# A nanobody against the helical face of a DUF721 protein

The target is a DUF721 domain-containing protein from the Bacteroidota/Chlorobiota group, and the sequence used here may be just one domain of it. The binding site is a helical surface where aromatic and charged side chains lie close together.

Target sequence: MPADGPRPLGEVLKEVIDELGVQEEVDEARVVETWASLAGEKINSVTESAWMKGSTLYVKITSAAWRQELHMNRRKWRDRLNGALEAELVDEIVFR

Starting nanobody (VHH): EVQLVESGGGLVQAGGSLRLSCVASGITLDDNMMAWYRQPPGNERDWVATIGTSLIDYADSVKGRFTVSRDNAKNTLYLQMNSLEPEDTATYYCWDFDNDIWGQGTLVTVSS

Co-folded model of the target and the binder:
Amino acid sequence: MPADGPRPLGEVLKEVIDELGVQEEVDEARVVETWASLAGEKINSVTESAWMKGSTLYVKITSAAWRQELHMNRRKWRDRLNGALEAELVDEIVFR
Amino acid sequence: EVQLVESGGGLVQAGGSLRLSCVASGITLDDNMMAWYRQPPGNERDWVATIGTSLIDYADSVKGRFTVSRDNAKNTLYLQMNSLEPEDTATYYCWDFDNDIWGQGTLVTVSS
């Protein structure tokens, strides 16, 4: 029977925090990849970058006309994105 | 059943015109973001035009020759194609981006 003896509380807490950090990074990657899949070829061709900050997805759009169109429909896009993720990971999408 | 059905394709001489229609059933188009794509024989689908709530945009190769429009009373998307060139030969598809639904396509052949 492996017996590791008592571990300091700080070491156990760090391991839990590290695991939570990895999960957040995995979730953020899933969001960005799912957005790219939903957006399709044309929108991706006018997208410079996309990233998460907190529960907000930021998408940098190189075309002002496309940015305005996407912004006007941002809640529809958010709901569709969360639907595809099968989780409420995104509270807002901001098109810059 | 939700469907998009394209029509209006056919054989036309270079320099001619065609109007394609895309009739939606089972949904209403409203101000949905809609697009036309085309697939030349043996090639991948290329974007042609998009019409949305505030956006109308065209591929450079068709700008000035093609006009996208819609008639919500008829639940129909149109593509008016003028000054057709043999390079416009393709199967044309409409796409409802909001609902992620494609039509089955209509063939346009432009002869020189």

All structures here are computed, and effects on binding are judged from those models, without any measurement. Residues are numbered sequentially along each chain, with no antibody numbering scheme.

In the starting model, the nanobody's CDR2 loop lies against target Trp66 and Glu69, while CDR3 reaches target Lys76, Trp77 and Arg80. Each variant is built on and compared with the template, the best design so far. All mutations are in the nanobody.

## CDR2 beside target Trp66 and Glu69

G52F puts an aromatic ring on a CDR2 glycine that only grazes target Glu69. The variant is a much poorer predicted binder, and no reliable pose emerges. Glycine's lack of contacts need not mean spare room: the loop may depend on its small size or backbone flexibility.

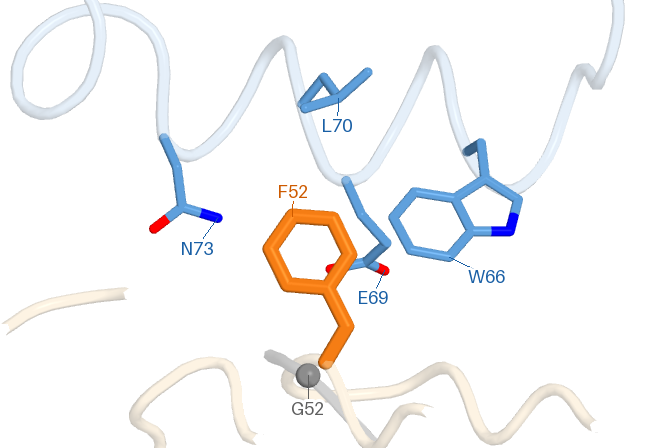
G52F near target Trp66, Glu69, Leu70 and Asn73, with the old side chain gray, the new one orange and target residues blue. Only one of the repeated predictions is pictured each time, with dashes for its possible hydrogen bonds; the text goes by what most predictions agree on, which may be fewer bonds.

T50K and D57S change two neighbors of target Trp66: Thr50 packs against it and Asp57 hydrogen-bonds to it. Together they give a much poorer predicted binder with no trustworthy placement. Lysine may be too long and charged for this spot, and serine too short to keep the bond.

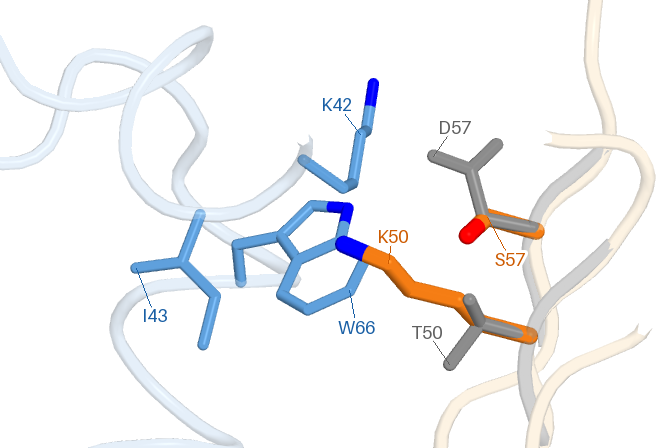
T50K and D57S, laid onto the template's pose, with target Lys42, Ile43 and Trp66.

T50D alone swaps the threonine against target Trp66 for an acid. This is a poorer predicted binder, and its pose is uncertain. A carboxylate pressed against an aromatic ring would probably lose water with little in return.

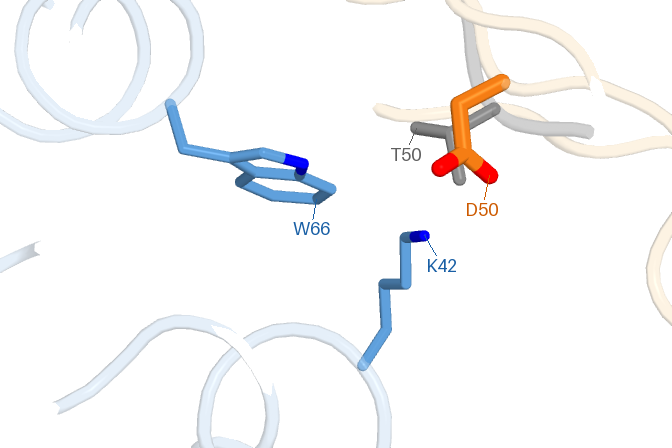
T50D beside target Lys42 and Trp66.

L55E comes with D57E. Leu55 rests on target Ala65, Trp66 and Glu69, and its backbone hydrogen-bonds to Glu69; Asp57 bonds to Trp66. The result is a much poorer predicted binder that finds no convincing pose. One plausible cost is trading hydrophobic packing for a negative charge near Glu69.

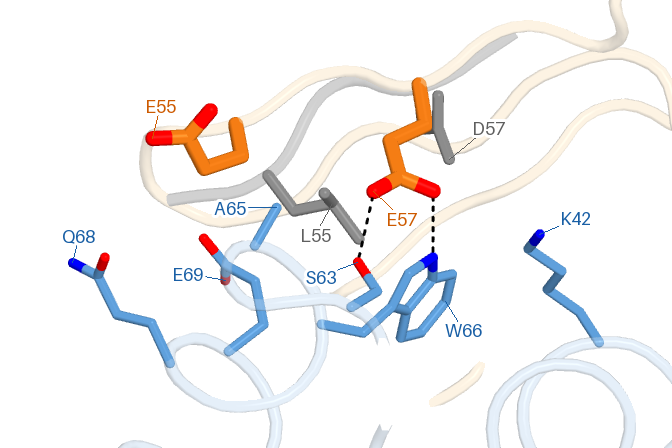
L55E and D57E with target Lys42, Ala65, Trp66 and Glu69.

G52N and S54R alter the glycine that brushes target Glu69 and a serine with two hydrogen bonds to it, one through the backbone. The pair makes a poorer predicted binder, without a dependable model of the complex. Arginine might seem a natural partner for glutamate, but any attraction appears insufficient to offset these changes to the loop.

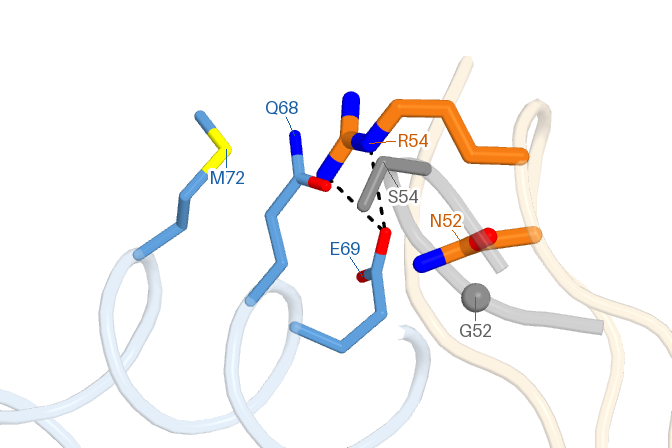
G52N and S54R near target Gln68, Glu69 and Met72.

S54H and L55Y place rings at two positions that bond to target Glu69, of which Leu55 also covers Ala65 and Trp66. A much poorer predicted binder results, again with no settled pose. The added bulk may keep the loop's backbone from approaching Glu69.

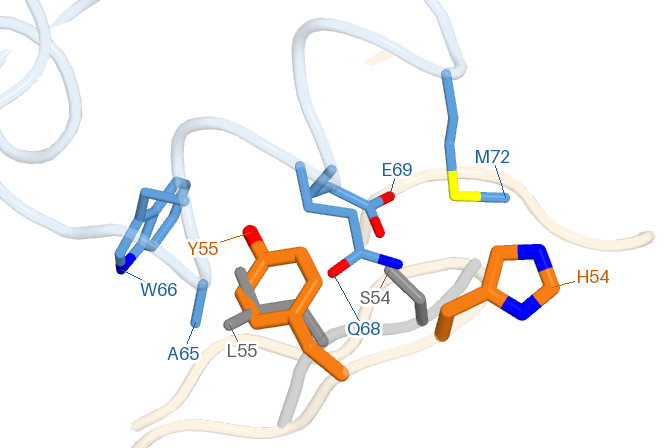
S54H and L55Y, overlaid on the template's pose, with target Ala65, Trp66, Glu69 and Met72.

## CDR1, CDR2 and CDR3 across the helical face

D57F and F97L replace the aspartate bonded to target Trp66 and a CDR3 phenylalanine that packs on target Trp77 and makes a backbone hydrogen bond to Arg80. This variant is a poorer predicted binder and cannot be placed with confidence. Losing the aspartate's bond, shrinking the side chain at 97, or both could be responsible.

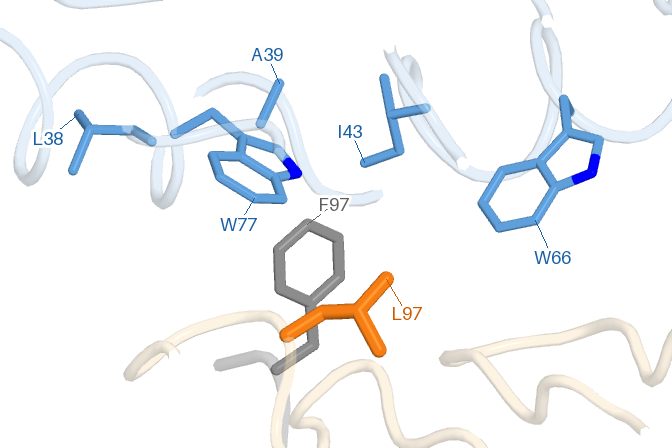
F97L among target Leu38, Ile43, Trp66 and Trp77.

S54L, L55Y and F97L change both the CDR2 pair at target Glu69 and the phenylalanine on target Trp77. The combination is a much poorer predicted binder with an unresolved pose. Both ends of the interface may be disturbed, so this says little about any one mutation.

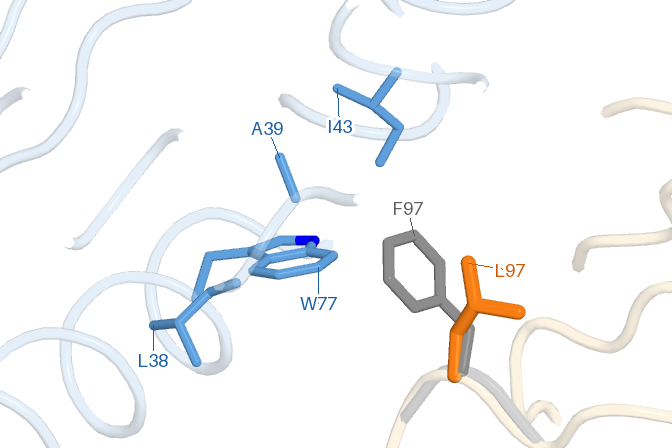
F97L, laid onto the template's pose, with target Leu38, Ile43 and Trp77.

N32G, G52H and D98T span all three loops. Asn32 barely reaches target Lys76, Gly52 skims Glu69, and Asp98 forms a salt bridge with Lys76. The variant is a poorer predicted binder, lacking a reliable pose. Like the other replacements of Gly52, histidine may crowd the loop, though it is not tested alone.

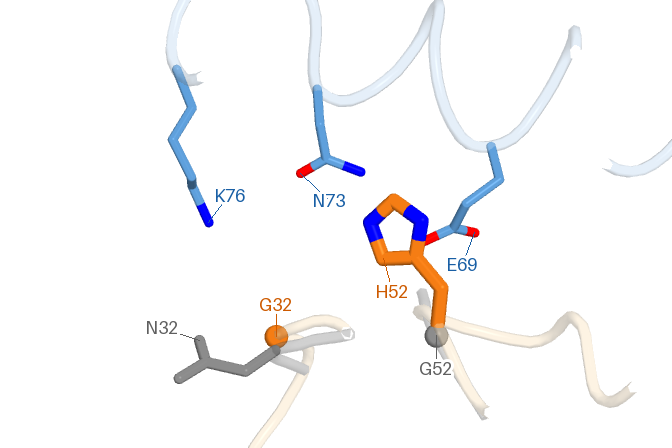
N32G and G52H, superimposed on the template's pose, with target Glu69, Asn73 and Lys76.

T50E, L55G and D57Y replace three residues that all touch target Trp66. This is a much poorer predicted binder, and the model offers no firm placement. Removing the leucine side chain and adding an acid at 50 probably strip away nonpolar cover from the tryptophan.

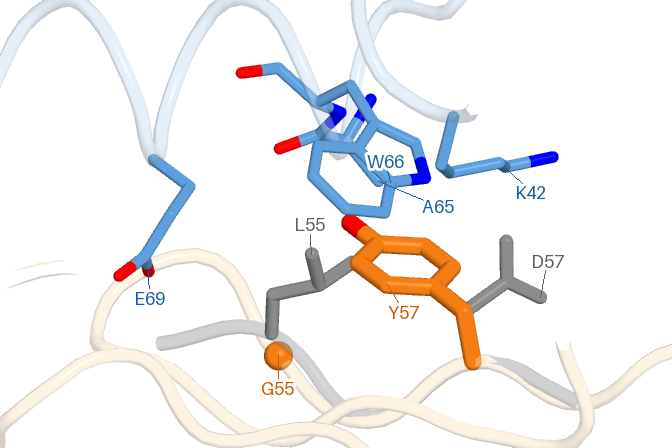
L55G and D57Y, laid onto the template's pose, with target Lys42, Ala65, Trp66 and Glu69.

N32Y, T50V and D100E change the asparagine near target Lys76, the threonine on Trp66 and an aspartate salt-bridged to Arg80. Although two of the swaps are conservative, the variant is a poorer predicted binder. With no credible pose to inspect, the cause remains open.

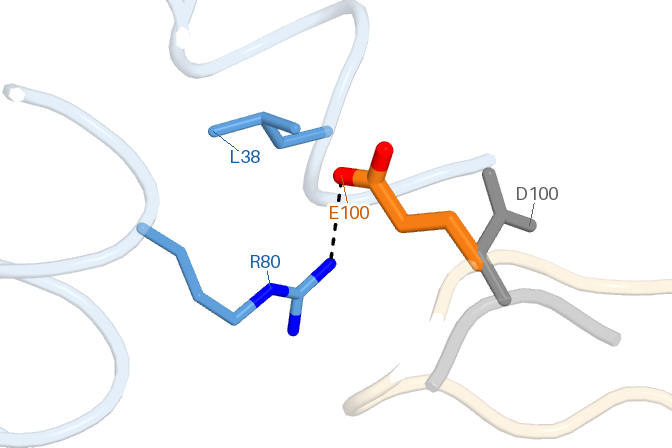
D100E beside target Leu38 and Arg80.

M33W and D57E enlarge a CDR1 methionine lying on target Trp66 and Glu69 and lengthen the aspartate bonded to Trp66. They yield a poorer predicted binder whose position is uncertain. A rigid indole may not fit where flexible methionine does, and glutamate may overshoot the hydrogen bond.

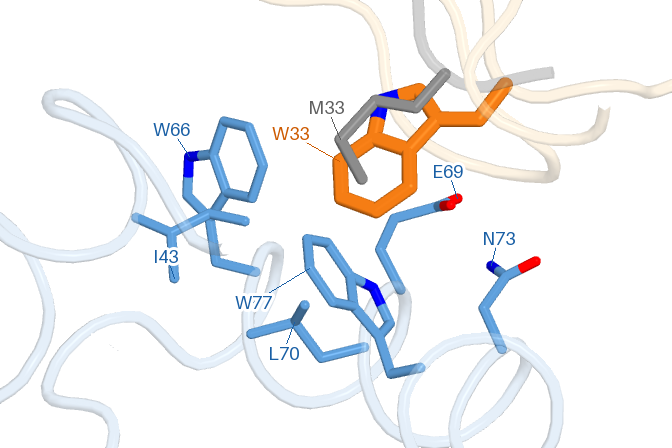
M33W among target Trp66, Glu69, Leu70, Asn73 and Trp77.

T50I, G52H and D57M enlarge both CDR2 residues flanking target Trp66, Thr50 and Asp57, along with the glycine near Glu69. The outcome is a much poorer predicted binder with no reliable pose. Adding hydrophobic surface may be of little use if the side chains do not fit.

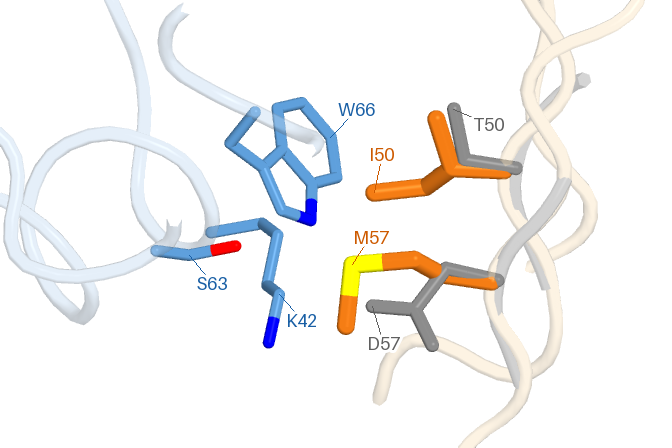
T50I and D57M, overlaid on the template's pose, with target Lys42, Ser63 and Trp66.

T50A and S54T trim the threonine on target Trp66 and add a methyl group to the serine bonded to Glu69. This variant is a better predicted binder and becomes the template. Ala50 still packs on Trp66, which the nanobody's framework Trp47 now touches too. Thr54 keeps both hydrogen bonds to Glu69 and also reaches target Met72. Alanine may let Trp66 settle closer while threonine adds packing, but their contributions cannot be separated.

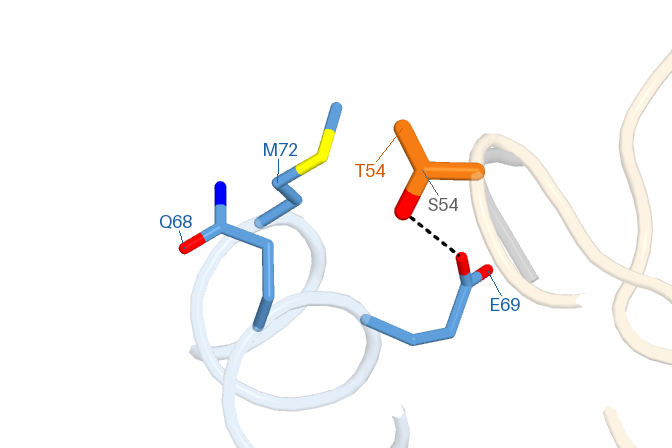
S54T with target Gln68, Glu69 and Met72.

## The CDR3 side, from target Asn73 to Arg80

D98L replaces the CDR3 aspartate that forms a salt bridge with target Lys76. This single mutation gives a much better predicted binder and is carried forward. Leu98 packs against target Asn73, Lys76 and Trp77, and its backbone hydrogen-bonds to Arg80. The nanobody's Met33 also gains contact with target Leu70 and Trp77. An exposed salt bridge often contributes little because water competes for both charges. Leucine probably gains more by covering the tryptophan and the hydrocarbon stem of the lysine.

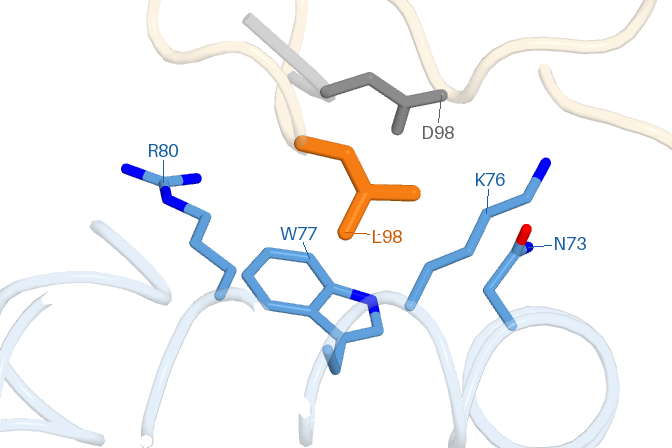
D98L against target Asn73, Lys76, Trp77 and Arg80.

T54V, W95Y and D100S are made together. Thr54 bonds to target Glu69 and touches Met72, Trp95 only brushes Leu38 and Ala39, and Asp100 packs and forms a salt bridge with Arg80. The variant is a better predicted binder and becomes the new template. Val54 loses the side-chain hydrogen bond, keeps the backbone one, and packs on target Gln68, Glu69 and Met72. Tyr95 has no consistent target contact, Ser100 hydrogen-bonds to Arg80, and Met33 no longer touches Trp77. Valine's packing may explain the gain, but no variant isolates it.

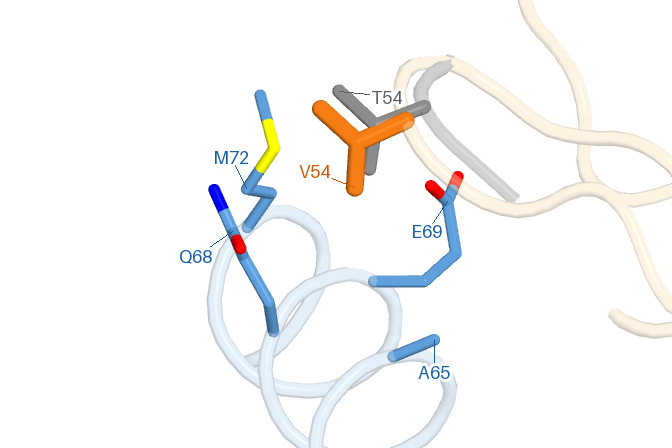
T54V with target Ala65, Gln68, Glu69 and Met72.

## Packing around the two target tryptophans

V54I and L55R alter the valine on target Gln68, Glu69 and Met72 and the leucine on Ala65, Trp66 and Glu69. This makes a much poorer predicted binder. Both backbone bonds to Glu69 persist, but Ile54 packs only on Gln68, and Arg55 touches Ala65 and Glu69 while missing Trp66. The lost packing is the likely cost, and arginine forms no salt bridge with Glu69 to repay it.

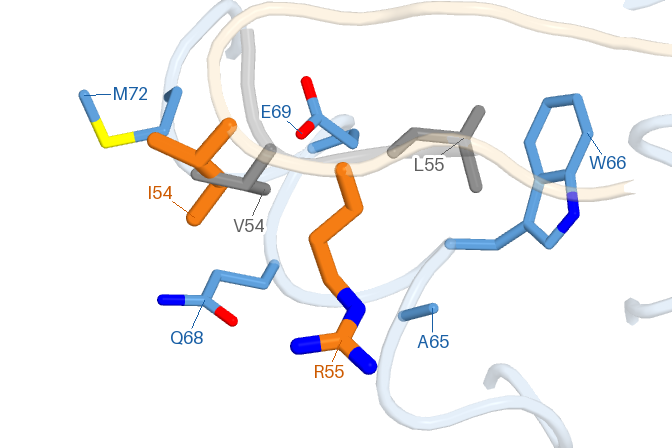
V54I and L55R with target Ala65, Trp66, Gln68, Glu69 and Met72.

L55H changes only the leucine lying across target Ala65, Trp66 and Glu69. It, too, is a much poorer predicted binder. His55 keeps the backbone bond and touches Ala65, Gln68 and Glu69, but loses Trp66. In the nanobody, Thr53 gains a hydrogen bond to Glu69, while Val54 stops packing on Gln68 and Glu69. Leucine's shape and nonpolar surface seem to matter more than the extra bond, consistent with every other replacement at 55.

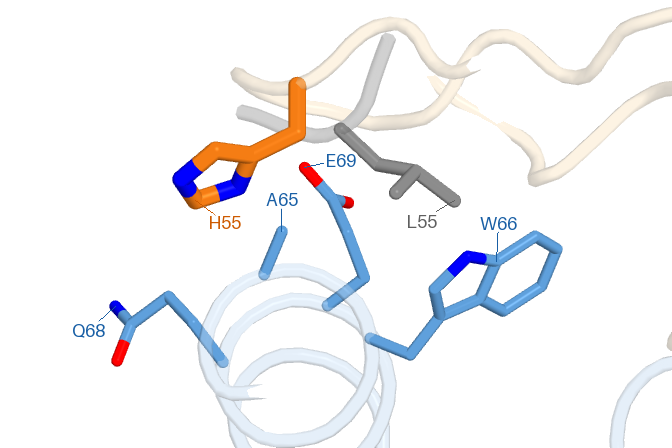
L55H beside target Ala65, Trp66, Gln68 and Glu69.

F97M replaces the phenylalanine that, in this template, packs on target Ile43, Trp66 and Trp77 and bonds through its backbone to Arg80. The variant is a comparable predicted binder, so the template keeps Phe97. Met97 retains Ile43 and Trp66 but loses Trp77 and the backbone bond. The nanobody's Met33 picks up target Asn73 and Trp77, which may compensate.

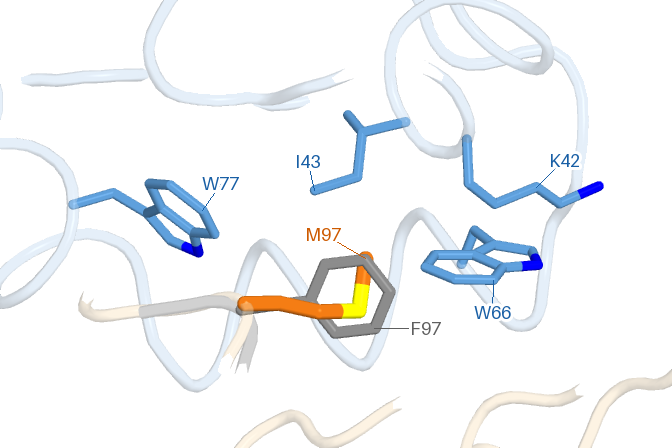
F97M among target Lys42, Ile43, Trp66 and Trp77.

## What this target wants from a binder

The best design carries T50A, S54V (by way of threonine), W95Y, D98L and D100S. It is a much better predicted binder than the starting nanobody, and its interface is modelled with confidence.

Final sequence: EVQLVESGGGLVQAGGSLRLSCVASGITLDDNMMAWYRQPPGNERDWVAAIGTVLIDYADSVKGRFTVSRDNAKNTLYLQMNSLEPEDTATYYCYDFLNSIWGQGTLVTVSS

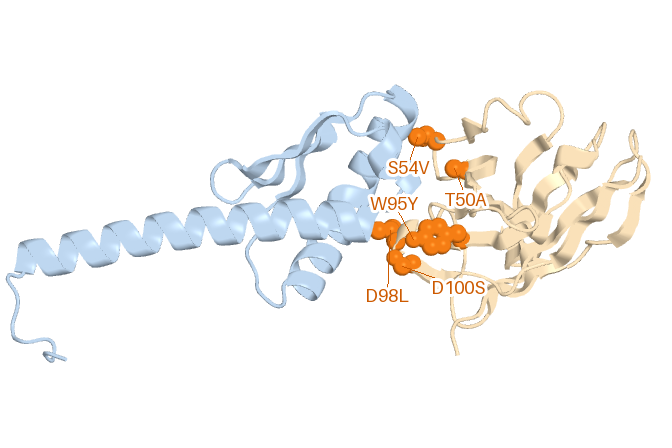
The final complex, with the target pale blue, the nanobody pale orange and side chains that differ from the start as orange spheres.

The predictions favor close-fitting nonpolar cover for target Trp66 and Trp77. Around Trp66, the nanobody supplies Met33, Trp47, a small Ala50 and Leu55, with Asp57 adding a hydrogen bond. Target Glu69 is held by the backbone of nanobody residues 53 to 55, with compact valine at 54 packing toward target Gln68 and Met72.

In CDR3, the clearest predicted gain comes from leucine in place of aspartate at 98, against target Asn73, Lys76 and Trp77. Position 97 suits a sizable hydrophobic residue, either phenylalanine or methionine. Serine at 100 can meet target Arg80 without a salt bridge.

The models argue against bulk at Gly52, charge at position 50, and polar, charged or aromatic replacements for Leu55. Keeping Asp57 is prudent, although it is only ever changed alongside other residues. On this surface, the predictions favor nonpolar side chains that fit over pairing every target charge with its opposite.